# Mutations in a minibinder against a bacterial winged helix-turn-helix regulator

The target was a bacterial winged helix-turn-helix transcriptional regulator, or possibly one domain of it. Its site was largely helical, with aromatic and aliphatic side chains interspersed with polar and charged ones.

Target sequence: MSRITRDGIEEKDNSLSYIQFQTLSFLMKQKNSTMKEISEYVHITAPSTTTLVNNLVRMKLISRIDDKDDRRIVRLTITQSGKKELEKGFVAAIKHLKNVFSKLSKKDRDDLTRVLTKLSKLFN

Starting sequence of the 64-residue, three-helix binder: NVVEEAFEAAEELEDEDEDEEERRFFRAFLRFYDESDPSSGPFTVFLFFLVASLALLLRSLRKQ

Here is the predicted structure of the unmutated complex.
């Protein structure tokens, strides 16, 4: 259950880790990101970012492109395979949570709906 | 807000779209994520998953 929050994609062989999921989601939002931008978004060190990016490139989920102004700058973009893998992970997480919630009583599901609705009003 | 977006998305689904329900929520997630502050962090994502899963379950139960 808690794995949905961190890693809703742990179910199968090529499942994305939470940090990989987070990285791909970021690249959907910000195309052509630098290594520094990824490092700052996921809150990890530069060497860890290099490892993360190399793994995603090896998996063909992202690709490297050269910066037009400075060829020493590596920019990264999500591939079509990366987009499909991200969607697959999201769908799996939703289906898992649906199954977990289906085991709650009707009363508990109604209470949960009520609480979430109240929370939405507080966050506005 | 994330809760309202998830419930609205579930109510907008047509019965013939059941096979793509989860994918439609993925598109809603991406739009919500694109519009949100990057510093919102994992809690916002978690909340969306919770609300989306519950909304889809309740829709599925109504169709029985």
């Amino acid at each position: 259950m808690s794995r949905i929050t961190r890693d809703g994609i742990e179910e199968k062989d090529n499942s994305l880790s939470y940090i990989q999921f987070q990285t791909l989601s970021f690249l959907m939002k910000q195309k052509n990101s630098t290594m520094k931008e990824i490092s700052e978004y996921v809150h990890i060190t530069a060497p860890s970012t290099t490892t993360l990016v190399n793994n995603l490139v090896r998996m063909k989920l992202i690709s490297r492109i050269d910066d037009k102004d400075d060829r020493r700058i590596v920019r990264l973009t999500i591939t079509q395979s990366g987009k499909k893998e991200l969607e697959k992970g999201f769908v799996a997480a939703i289906k898992h949570l649906k199954n977990v919630f289906s085991k709650l009583s009707k009363k508990d599901r109604d209470d949960l709906t009520r609480v979430l609705t109240k929370l939405s009003k507080l966050f506005n | 807000n994330v809760v309202e977006e998830a419930f609205e998305a579930a109510e907008e689904l047509e019965d013939e779209d059941e096979d793509e329900e989860e994918r439609r929520f993925f598109r809603a997630f991406l739009r919500f994520y694109d519009e949100s502050d990057p510093s919102s962090g994992p809690f916002t994502v978690f909340l969306f998953f919770l609300v989306a899963s519950l909304a889809l379950l309740l829709r599925s139960l109504r169709k029985q």

All structures and effects came from computational prediction, and nothing was measured in a laboratory. Each mutant was built on the working design, the best obtained up to that point, and compared with it.

## F29M/L50M/L58I

Binder Phe29, in helix 2, rested against target Phe90. In helix 3, Leu50 grazed target Leu97 and Phe101, and Leu58 grazed target Arg109 and Thr113. The predicted effect of F29M/L50M/L58I was unfavorable for binding. No reliable pose emerged, so lost aromatic packing was only one possible cause.

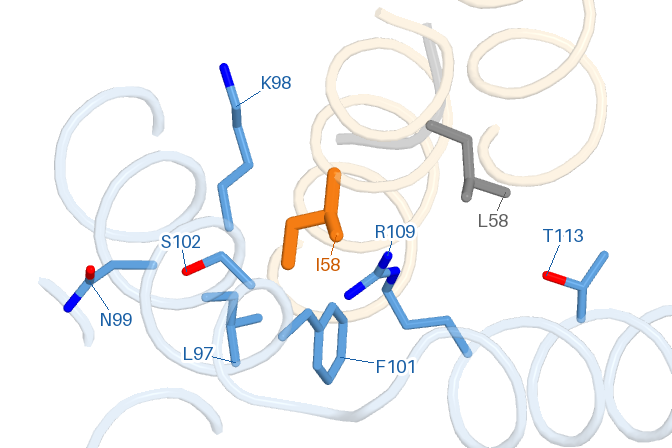
L58I laid onto the earlier pose near target Arg109 and Thr113, with the old side chain gray, the new one orange and target residues blue. In every panel, a dashed line is a polar contact in that particular model; some don't hold up in repeat predictions, and the text doesn't count them.

## F49W/L50A/L58I

This mutant changed the same two leucines along with binder Phe49, which lay against target Phe21, Phe90, Ala93 and Ile94. Carrying F49W/L50A/L58I, the binder was predicted to be weaker than the working design. Its placement was uncertain. Tryptophan may have crowded the hydrophobic patch, or alanine may have left a cavity.

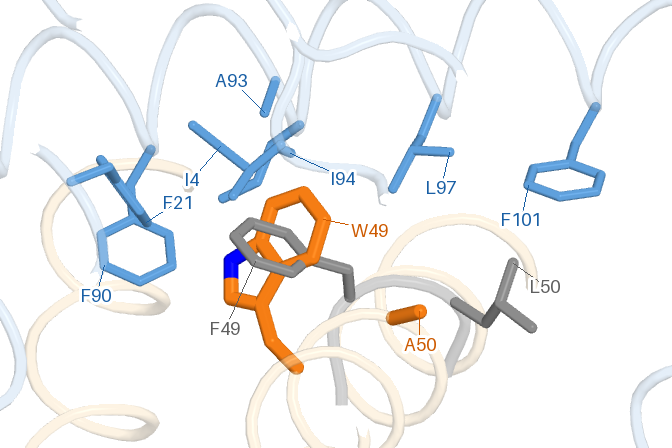
F49W and L50A with target Phe21, Phe90, Ala93, Ile94, Leu97 and Phe101.

## F26Y/Y33T

In helix 2, binder Phe26 contacted target Leu86, Glu87 and Phe90, while Tyr33 lay against target Ser25 and Lys29 and hydrogen-bonded to Lys29 and Tyr41. Assessed for binding, F26Y/Y33T was modelled as about equal to the working design and was not retained. Tyr26 kept the same partners, whereas Thr33 only brushed target Lys29. This suggested that the contacts of Tyr33 were dispensable.

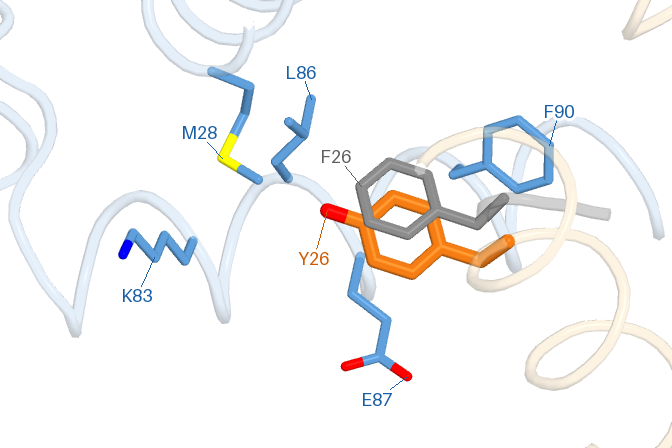
F26Y beside target Leu86, Glu87 and Phe90.

## F26L/F49S

Binder Phe26 and Phe49 met target Phe90 from different helices. Here F26L/F49S lowered predicted binding. The complex could not be modelled with confidence. Removing both rings, one for a small polar serine, probably left too little hydrophobic surface around Phe90.

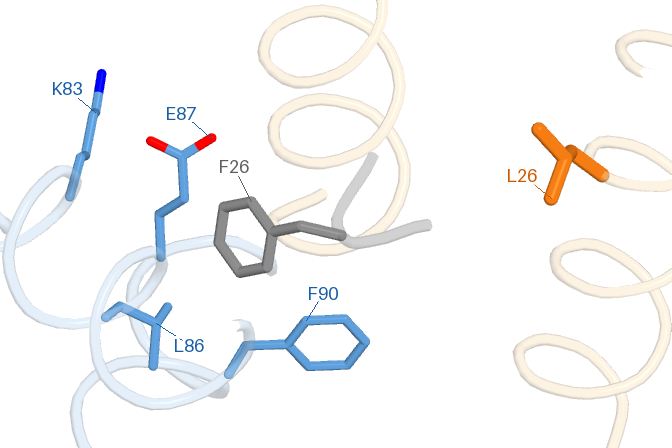
F26L laid onto the earlier pose, with target Lys83, Leu86, Glu87 and Phe90.

## F25W/D34R/L50V

Binder Phe25 lightly touched target Phe90, as Asp34 did target Lys29 and Leu50 did target Leu97 and Phe101. The computed effect of F25W/D34R/L50V on binding was unfavorable. Without a dependable pose, explanations such as repulsion between the new arginine and target Lys29 remained conjecture.

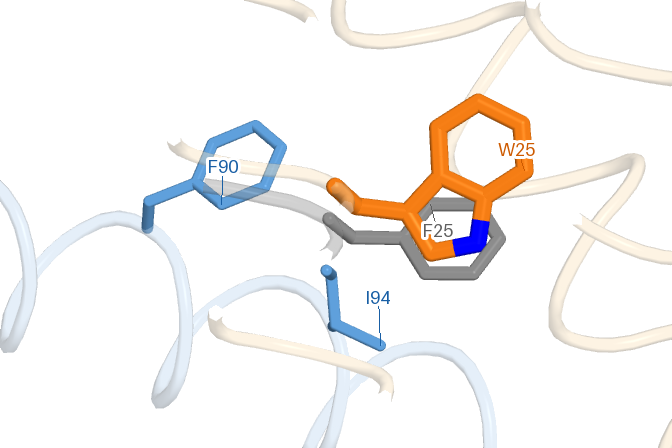
F25W with target Phe90 and Ile94.

## F26I/Y33D

Binder Phe26, beside target Leu86 and Phe90, was again replaced together with Tyr33, the partner of target Tyr41. With F26I/Y33D, the binder was expected to be weaker than the working design. It had no well-defined placement. The contrast with F26Y/Y33T suggested a need for a ring at position 26, although the new charge at position 33 could also have been responsible.

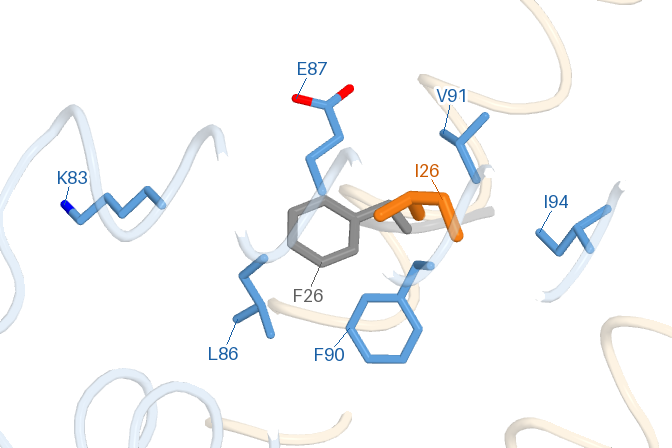
F26I with target Leu86, Glu87, Phe90 and Val91.

## G41Q/L47Y/L58Q

In helix 3, binder Gly41 had no stable target contact, Leu47 grazed target Leu116, and Leu58 grazed target Arg109 and Thr113. When binding was assessed, G41Q/L47Y/L58Q was predicted to bind more strongly and became the working design.

Tyr47 lay against target Leu116, Leu119 and Ser120 and hydrogen-bonded to the backbone of Leu116 and Ser120. Gln58 hydrogen-bonded to target Thr113, and Gln41 brushed target Tyr41. Tyrosine plausibly helped by combining a broad ring with a polar tip, but its contribution was not isolated.

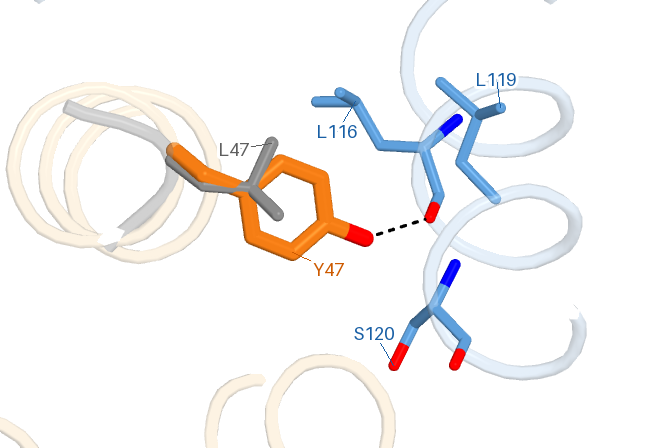
L47Y with target Leu116, Leu119 and Ser120.

## E22A/V45T/F49L

Binder Glu22, in helix 2, contacted target Val91 and Lys95. Val45 had no steady partner, and Phe49 occupied the patch around target Phe90. Here E22A/V45T/F49L raised predicted binding and was carried forward.

The pose shifted, placing Ala22 against target Val91 and Ile94, Thr45 against target Phe21, and Leu49 against target Phe90. Binder Asp19 gained a salt bridge to target Lys95. Smaller nonpolar residues at positions 22 and 49 may have let the helices settle more favorably.

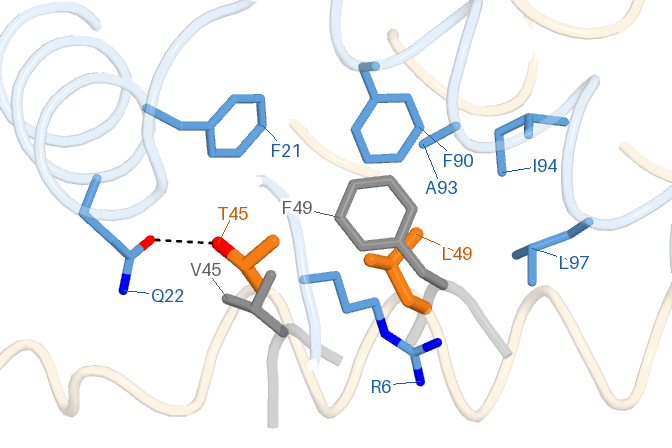
F49L and V45T with target Phe21, Phe90, Ala93 and Ile94.

## F29W/D34A

Binder Phe29 now touched target Phe21 and Phe90, and Asp34 made a backbone hydrogen bond to target Lys29. Carrying F29W/D34A, the binder was predicted to be stronger, and it replaced the working design. Trp29 spanned target Ser25, Leu86 and Phe90, while Ala34 scarcely reached Lys29. The larger ring probably covered this surface better, though removing the aspartate may also have contributed.

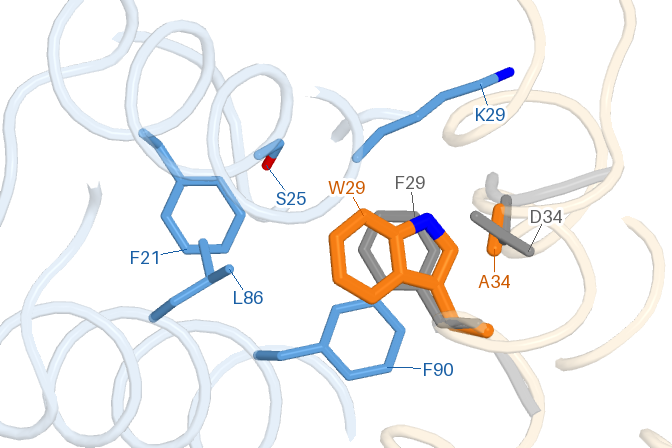
F29W and D34A with target Phe21, Ser25, Lys29, Leu86 and Phe90.

## F25V/L61V

Binder Phe25 rested on target Ile94, and Leu61, late in helix 3, on target Arg109 and Asp110. Evaluated against the target, F25V/L61V was predicted to bind far less strongly than the working design. In a shifted pose, Val25 met target Phe90, Val61 had no stable contact, and binder Glu21 lost its salt bridge to target Lys98. Valine's short reach and modest helix propensity could have mattered at either position.

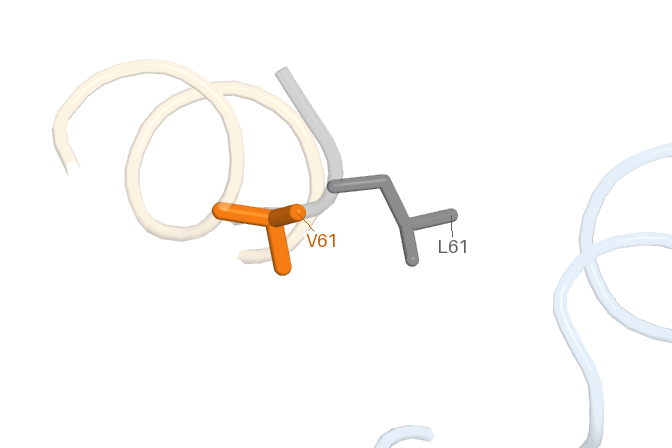
L61V, with the old binder laid onto the new pose and no target residue near enough to draw.

## T44A/L61E

Binder Thr44, in helix 3, lacked a steady partner, while Leu61 still lay against target Arg109 and Asp110. The predicted effect of T44A/L61E was favorable for binding, and both mutations were kept.

The pose moved, with Ala44 meeting target Phe123 and Glu61 forming a salt bridge to target Arg109. In helix 1, Val3 gained contact with target Leu116 and Thr117, and Phe7 with target Thr113. Charge pairing and closer nonpolar packing were both plausible causes.

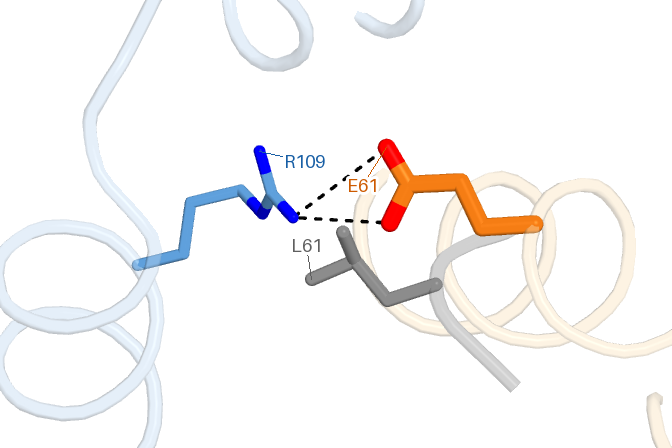
L61E and target Arg109, with the old binder laid onto the new pose.

## F25M/Y33F/P38E

Binder Phe25 contacted target Phe90, and Pro38 grazed target Lys29 and Tyr41. Tyr33 lay against target Ser25 and Phe26, hydrogen-bonding to the latter's backbone and to target Tyr41. Bearing F25M/Y33F/P38E, the binder was expected to be weaker than the working design. Met25 only skimmed Phe90, Glu38 found no stable partner, and Phe33 touched target Ser25 and Lys29 without the former hydrogen bonds. Thinner packing at Phe90 may have contributed.

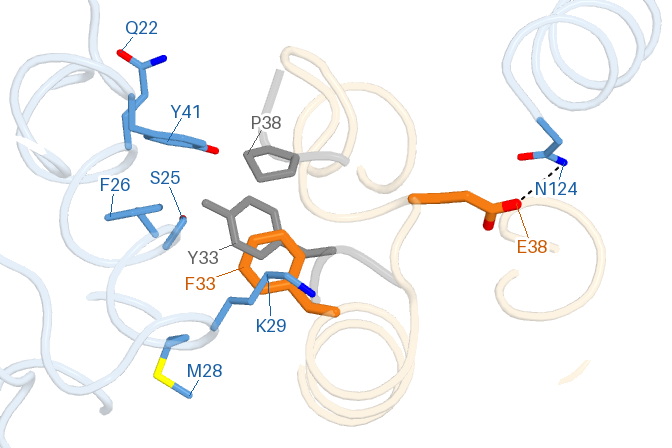
Y33F and P38E with target Ser25, Phe26, Lys29 and Tyr41.

## L30Q/S60E

Binder Leu30, in helix 2, contacted target Met28, and Ser60, in helix 3, hydrogen-bonded to target Lys98. In modelled binding, L30Q/S60E roughly matched the working design and was not adopted. Gln30 kept the Met28 contact, and Glu60 formed a salt bridge to Lys98. Exchanging one polar interaction for another apparently offered little.

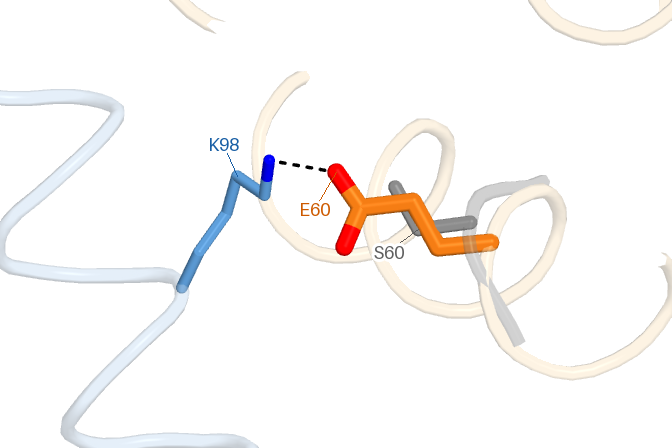
S60E with target Lys98.

## V2A/S60E

Binder Val2, in helix 1, only brushed target Ser120, while Ser60 engaged target Lys98. Here V2A/S60E lowered predicted binding sharply. Glu60 again paired with Lys98, but Ala2 had no steady contact, and helix 2 lost packing against target Phe26, Leu86 and Val91. Because S60E had been tolerated alongside L30Q, V2A was the likelier cause, although valine's marginal contact did not explain so large a loss.

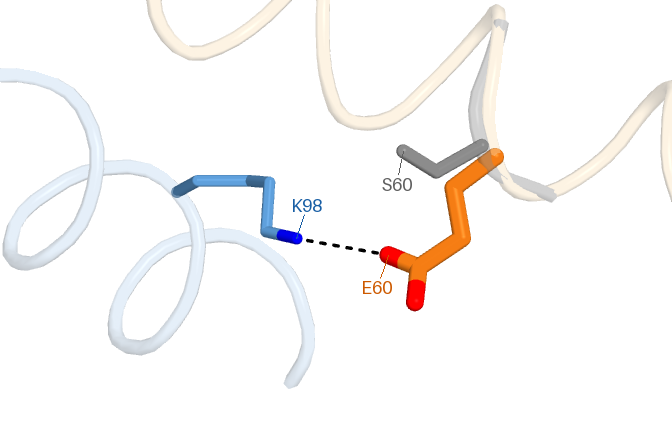
S60E beside target Lys98.

## L30Q/Y33F

Binder Leu30 lay on target Met28, and Tyr33 hydrogen-bonded to target Phe26 and Tyr41. The computed effect of L30Q/Y33F was about neutral for binding, leaving the working design unchanged. Gln30 grazed Met28, Phe33 rested on target Ser25, and binder Gln41 gained a hydrogen bond to target Tyr41. That bond may have offset the missing hydroxyl.

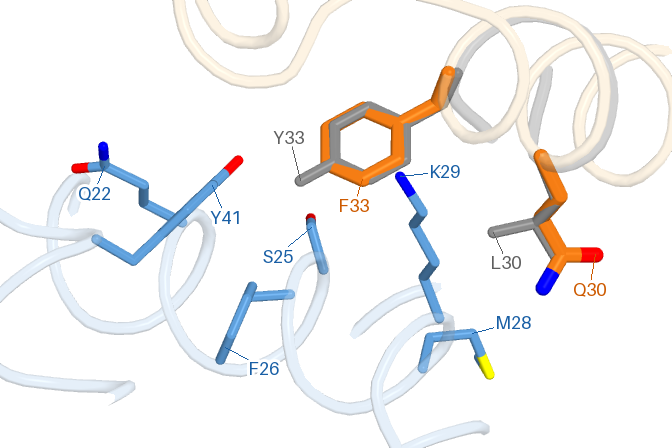
Y33F and L30Q with target Ser25, Phe26, Met28 and Tyr41.

## F7L/L30Q/Y33F

The same pair was combined with a mutation of binder Phe7, which contacted target Thr113. Carrying F7L/L30Q/Y33F, the binder was predicted to be far weaker than the working design. Gln30 and Phe33 behaved as before, but Leu7 made no stable contact, and binder Val3, Glu18 and Asp19 lost packing against target Leu116, Lys95 and Val91, respectively. The preceding mutant isolated F7L as the damaging change in this background, suggesting that the ring helped seat helix 1.

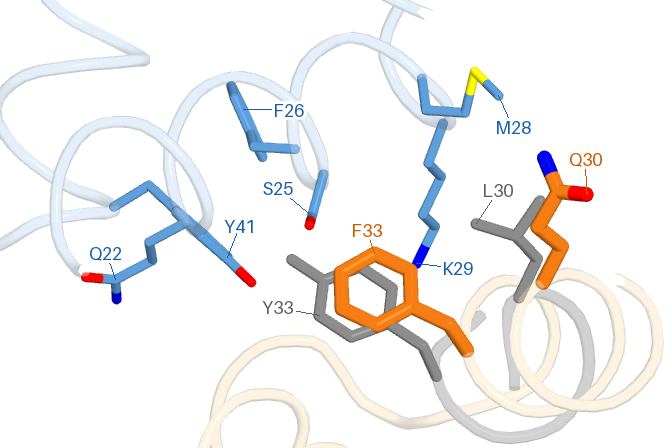
Y33F and L30Q near target Ser25, Met28, Lys29 and Tyr41.

## The final design and the target's preferences

The best design combined G41Q/L47Y/L58Q, E22A/V45T/F49L, F29W/D34A and T44A/L61E. It had a confidently modelled interface and was predicted to bind far better than the starting design.

Final sequence: NVVEEAFEAAEELEDEDEDEEARRFFRAWLRFYAESDPSSQPFATFYFLLVASLALLQRSERKQ

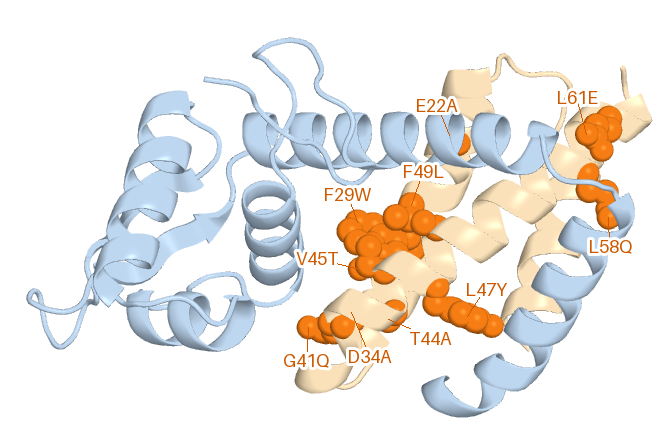
The final complex, with the target pale blue, the binder pale orange and side chains differing from the start as orange spheres.

The predictions favored a hydrophobic center, with binder Phe25, Phe26, Trp29, Phe48 and Leu49 around target Phe90 and a small Ala22 against target Val91 and Ile94. Binder Leu50, Leu54 and Leu57 covered target Phe101. Ala44 and Tyr47 met target Phe123, with the tyrosine also hydrogen-bonding to the backbone of target Leu116, while Phe7 rested on target Thr113. Acidic binder residues at positions 18, 19 and 61 complemented target Lys98, Lys95 and Arg109.

Binder positions 30, 33 and 60 tolerated some substitution. The predictions argued most directly against leucine in place of Phe7. They also disfavored combinations that removed the ring at position 25, 26 or 29, replaced Leu50, put tryptophan or serine at position 49, shortened Val2 or placed valine at position 61, although none of those changes was tested alone.